Engineer: The target is the DUF6985 domain-containing protein from Capsulimonas: MSERVIQDPVFGTIVGDDGIWEAREPVEFLGRLILLLIDADEKAGPTEHQRQRFREFLEKRDTLKPGLEAAIFQYYQDENEMYRTFLAQDEIGEYLPTLTTPEQIWDLTAPVAIHIPRQSPEDQEDMDCDLAIEWSTSWDVEHGLKTCYRNWEIVAVVMP

The starting nanobody, numbered sequentially, is: EVQLVESGGGLVQPGGSLRLSCAASGRTLGISLMGWFRQAPGQEREFVALIIWFLDITDYSDSAKGRFTISRDNAKNTVYLQMNSLKPEDTGVYFCAARRYTLGALDYWGQGTQVTVSS

Analyst: All structures and outcomes here are computed, not measured.

Engineer: I'm tempted to drop T102L from the panel. Would that mean missing a better binder?

Analyst: No, predicted binding is about the same. The binder's Thr102, in CDR3, has no consistent partner. Leucine reaches target Val112 and Trp135, but the added contact brings no clear benefit, so we keep the starting design.

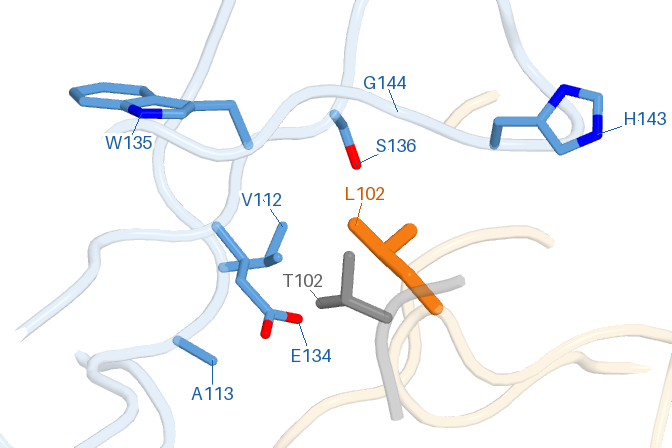
T102L near target Val112 and Trp135, with the old side chain gray, the new one orange and target residues blue. These views use one predicted model apiece and draw its polar contacts as dashes; the text counts only contacts that most of the models share.

Engineer: What would you expect from L55Y with R100N?

Analyst: Expect much weaker binding. In CDR2, Leu55 lies against target Leu108, Thr109, Ala110 and Thr137, while Arg100 in CDR3 forms a salt bridge with target Glu22. The mutant cannot be placed reliably, so added bulk and lost charge are only suspects.

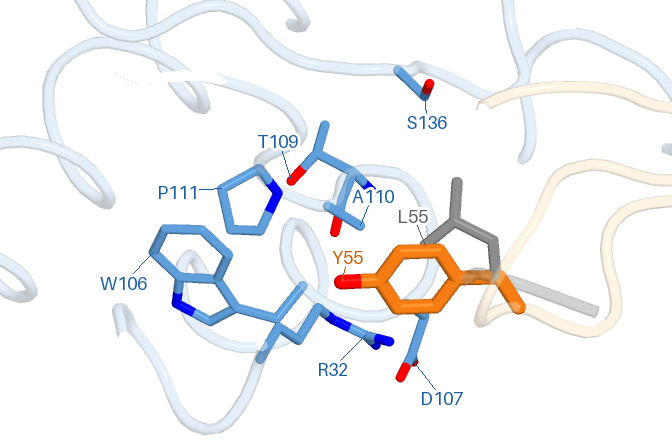
L55Y, overlaid on the earlier pose, near target Thr109 and Ala110.

Engineer: How does L55K alone look for binding?

Analyst: Poor; predicted binding deteriorates. Lysine trades leucine's packing for a hydrogen bond to the backbone of target Asp107. The binder shifts, and its Phe54 loses a backbone hydrogen bond to target Arg32. A long, charged side chain seems ill suited here.

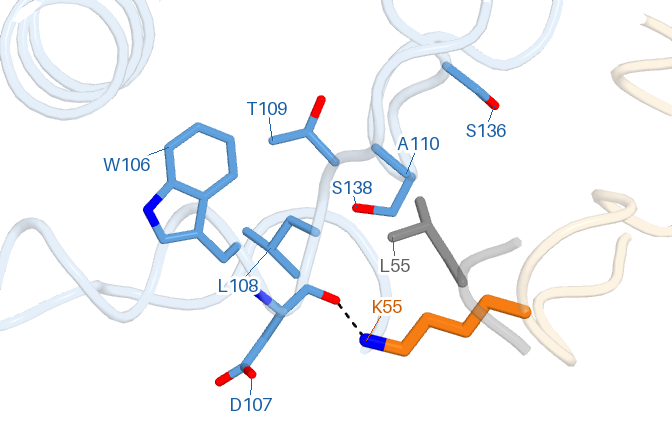
L55K near target Asp107 and Leu108.

Engineer: Does D59F strengthen binding?

Analyst: Yes, in the prediction it does. Asp59 in CDR2 only grazes target Tyr95, whereas phenylalanine rests against both Tyr95 and Val141. The binder's Ile57 also gains contact with Tyr95. A ring probably suits these hydrophobic neighbours better than a carboxylate. This mutant becomes the current lead.

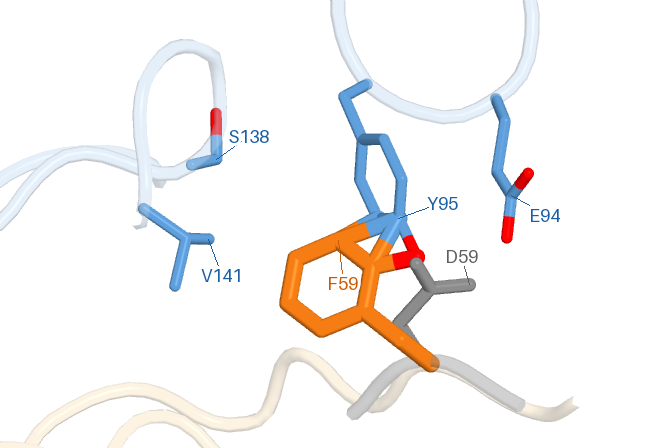
D59F near target Tyr95 and Val141.

Engineer: Is L29F with F54L a gain-of-affinity pair?

Analyst: No, it reduces predicted affinity. In CDR1, Leu29 contacts target Pro26, Leu33, Ile34 and Leu35, and phenylalanine loses Leu33. Leucine at CDR2 position 54 keeps phenylalanine's contacts with target Arg32 and Ala110. The binder's Tyr101 also leaves target Leu35 and Leu37. The fit may be poorer, but neither mutation can be singled out.

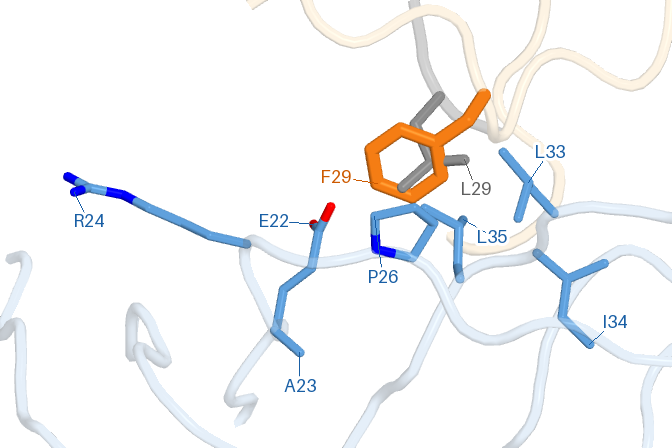
L29F near target Pro26, Leu33, Ile34 and Leu35.

Engineer: If I drop R27Y with L29K from the panel, do I miss a better binder?

Analyst: No, drop it; predicted binding declines sharply. In the current lead, Arg27 of CDR1 forms a salt bridge with target Glu22, which tyrosine replaces with a hydrogen bond. Lysine at 29 retains only target Leu35 from leucine's hydrophobic patch. Putting a charge there is plausibly costly, though both mutations may contribute.

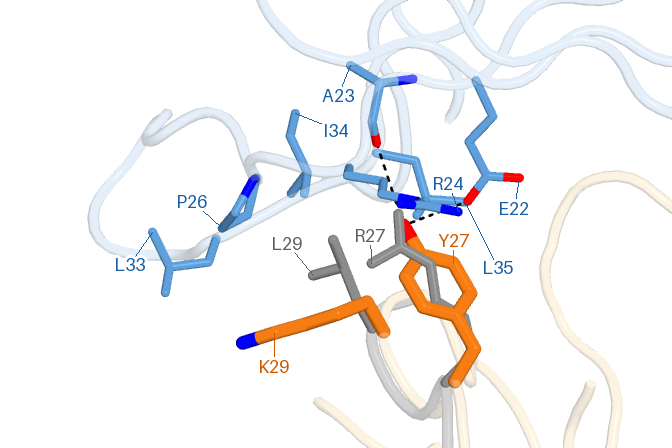
R27Y and L29K near target Glu22, Pro26 and Leu35.

Engineer: What would you expect if R27N and I57L were applied?

Analyst: Expect weaker binding, likely. The short, neutral Asn27 hardly reaches target Glu22, so the salt bridge goes. In CDR2, leucine keeps Ile57's contacts with target Tyr95 and Ser138 but misses Leu108, perhaps because it branches differently. Either loss could matter.

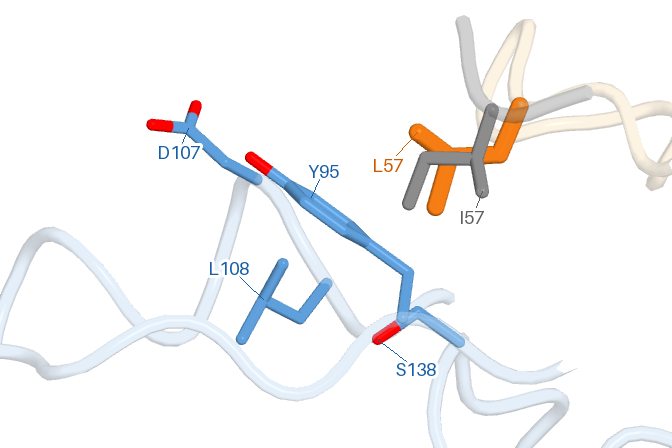
I57L near target Tyr95, Leu108 and Ser138.

Engineer: How does L55N look?

Analyst: Unremarkable, with predicted binding about unchanged. Asparagine gives up leucine's packing against target Leu108, Thr109 and Ala110, but hydrogen-bonds to Ser138 and the Asp107 backbone. The binder's Phe54 picks up target Leu108 and Thr109. These gains may offset the losses, suggesting that a compact polar residue is tolerated. The current lead stands.

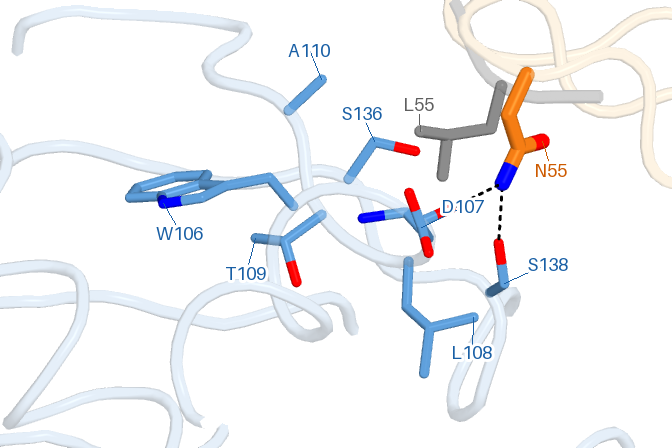
L55N near target Asp107 and Ser138.

Engineer: Does L55F with F59Y strengthen binding?

Analyst: No, predicted binding gets weaker. Phe55 spreads further than leucine, adding target Asp107 and Ser136 through Ser138, but the binder's Phe54 loses its hydrogen bond to target Arg32. Tyr59 keeps target Tyr95 and loses Val141. Either the bulk at 55 or the hydroxyl at 59 could disturb the fit.

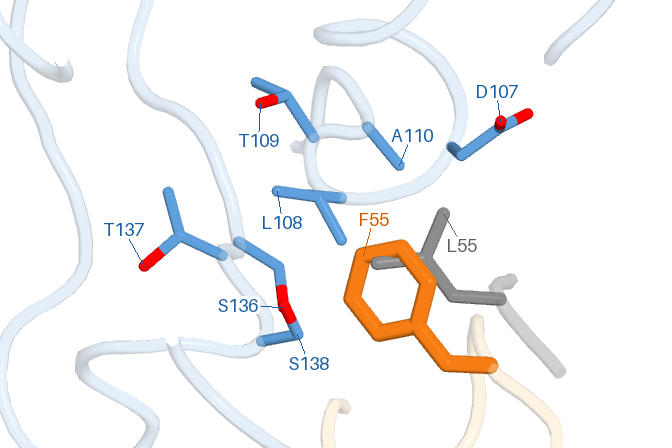
L55F near target Asp107, Leu108 and Ser136 through Ser138.

Engineer: Is Y101I a gain-of-affinity substitution?

Analyst: No, predicted affinity is essentially unchanged. Tyr101 in CDR3 touches target Leu35, Leu37, Ala113 and Glu134, and hydrogen-bonds to the last. Isoleucine contacts just target Val112, so tyrosine's network appears dispensable. We leave the current lead as it is.

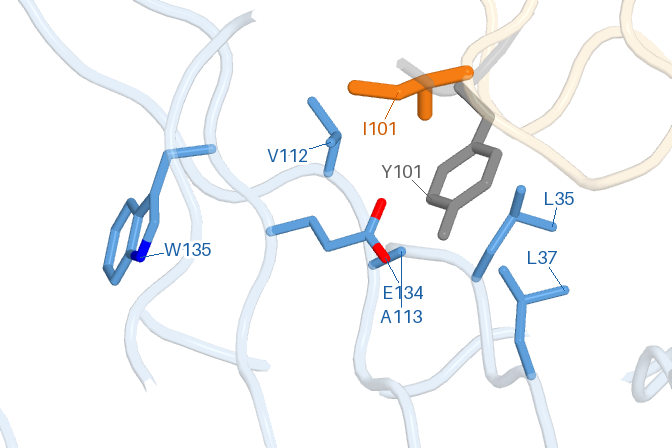
Y101I near target Leu35, Val112 and Glu134.

Engineer: I'm tempted to drop R27W with Y101Q. Would I miss a better binder?

Analyst: No, it is predicted to bind about the same. Tryptophan swaps the salt bridge with target Glu22 for a hydrogen bond and, like arginine, lies against target Arg24. Gln101 exchanges tyrosine's contacts for target Val112. Neither original side chain seems essential in this combination, and we adopt neither mutation.

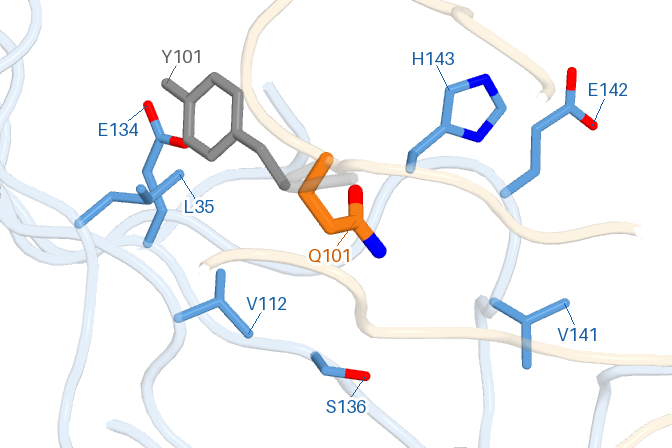
Y101Q near target Val112 and Glu134.

Engineer: What would you expect from T102G?

Analyst: Expect stronger binding, probably. In the current lead, Thr102 hydrogen-bonds to target Glu134, while glycine merely brushes Glu22, Leu35 and Leu37. Next door, however, the binder's Leu103 now settles against target Val15 and Ile20 and makes a backbone hydrogen bond with Glu22. Glycine's small size and flexibility may let CDR3 reseat. This mutant, carrying D59F too, becomes the current lead.

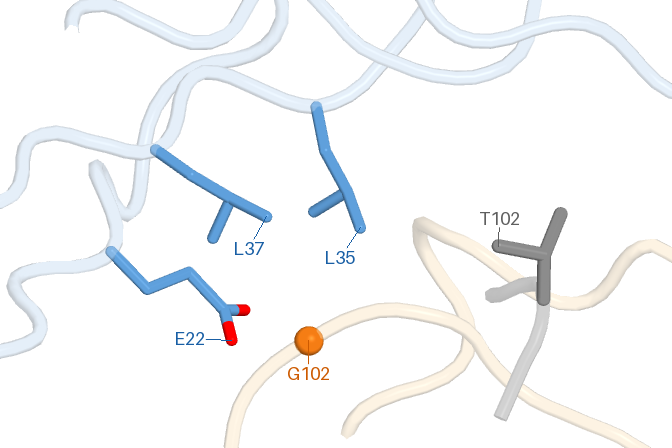
T102G, with the old binder overlaid on the new pose, near target Glu22, Leu35 and Leu37.

Engineer: How does S32T with Y101I look?

Analyst: Promising: predicted binding improves. Ser32 in CDR1 just skims target Val112 and Ser136, while threonine, with its extra methyl, packs against Val112. Ile101 keeps tyrosine's present contact with Val112 and loses target Glu134. Two branched side chains may fit well around that valine. Y101I alone was neutral, but before T102G, so S32T cannot take sole credit. Both join the current lead.

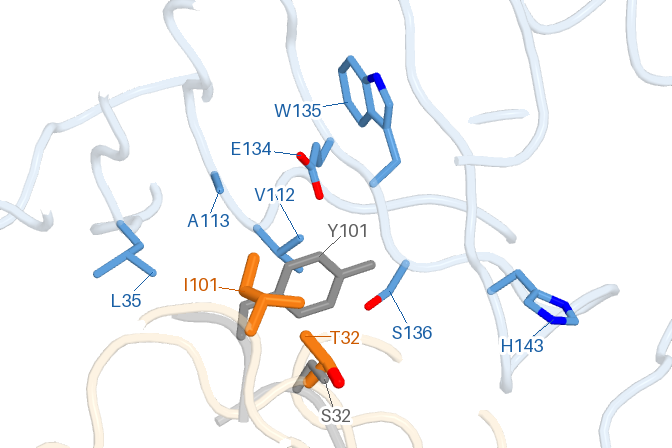
S32T and Y101I near target Val112 and Glu134.

Engineer: Does L55R strengthen binding?

Analyst: No, modelled binding weakens. Arginine forms a salt bridge and a hydrogen bond with target Asp107, but abandons leucine's packing against Leu108, Thr109 and Ala110. The binder's Ile57 also loses target Leu108. As with lysine, reaching Asp107 apparently fails to compensate for a long, charged side chain.

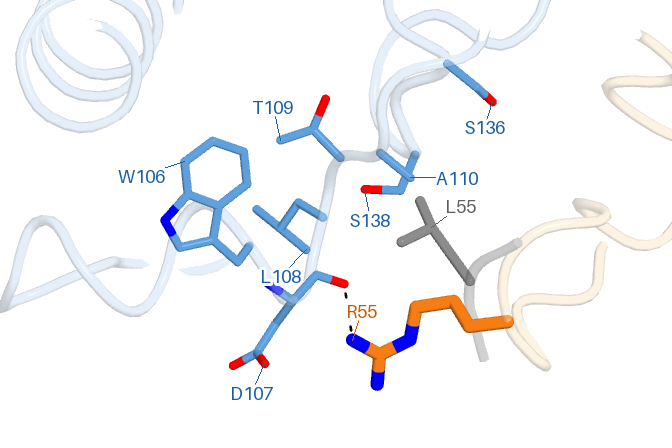
L55R near target Asp107, Leu108 and Thr109.

Engineer: Is R27Y with L55W a gain-of-affinity pair?

Analyst: No, predicted affinity falls steeply. Arg27's salt bridge, now with target Glu3, disappears, and tyrosine lies against target Arg24. Trp55 adds target Ser136 and Thr137 to leucine's contacts, but the binder's Phe54 loses its hydrogen bond to target Arg32 and Ile57 leaves target Tyr95. The large ring may displace CDR2, though R27Y could share the blame.

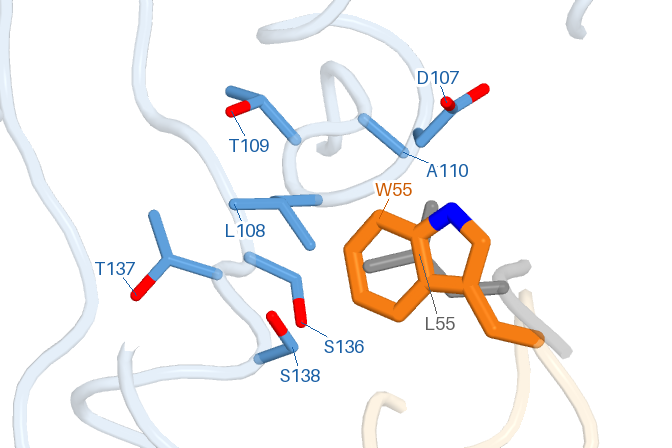
L55W near target Leu108, Ser136 and Thr137.

Engineer: Would dropping L103H mean missing a better binder?

Analyst: No, drop it; predicted binding declines. Leu103 in CDR3 contacts target Val15, Asp17, Ile20 and Glu22, with a backbone hydrogen bond to Glu22. Histidine retains only a glancing contact with Ile20. Its polar ring probably fits this partly hydrophobic surface less well.

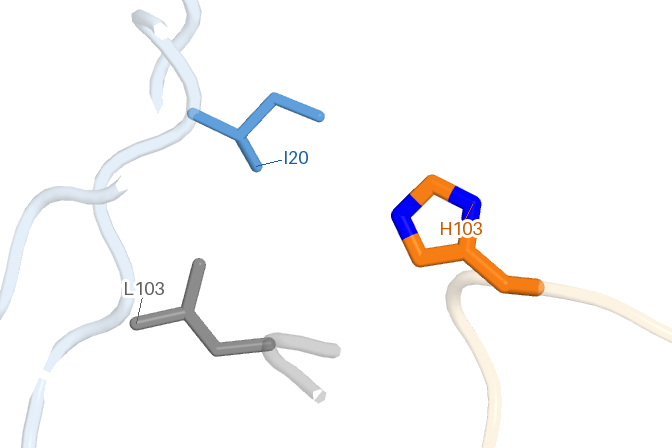
L103H, with the old binder overlaid on the new pose, near target Ile20.

Engineer: Which design comes out best?

Analyst: The one carrying S32T, D59F, Y101I and T102G. It is predicted to bind far better than the start, with a confidently modelled interface: EVQLVESGGGLVQPGGSLRLSCAASGRTLGITLMGWFRQAPGQEREFVALIIWFLDITFYSDSAKGRFTISRDNAKNTVYLQMNSLKPEDTGVYFCAARRIGLGALDYWGQGTQVTVSS

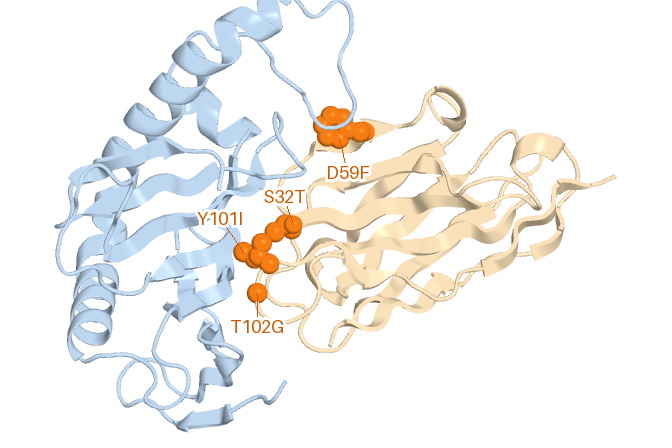
The final complex, with the target pale blue, the binder pale orange and the changed side chains as orange spheres.

Engineer: What does this target want from a binder?

Analyst: The predictions favor well-fitted hydrophobic side chains: Phe59 against target Tyr95 and Val141, Leu103 against target Val15 and Ile20, and Thr32 with Ile101 around target Val112. Glycine at 102 appears to let Leu103 take its place. They also support keeping Leu29 on the target's Pro26, Ile34 and Leu35 patch, Phe54 beside target Arg32, Ile57 by target Leu108 and Arg100 paired with target Glu22, although those positions change only in double mutants.

At binder position 55, they favor something compact, either leucine or asparagine. They argue against lysine or arginine there and histidine at 103. Less certainly, they disfavor aromatics at 55, lysine at 29, and tyrosine or asparagine at 27. An added contact seems to help only when the neighbouring residues stay well seated.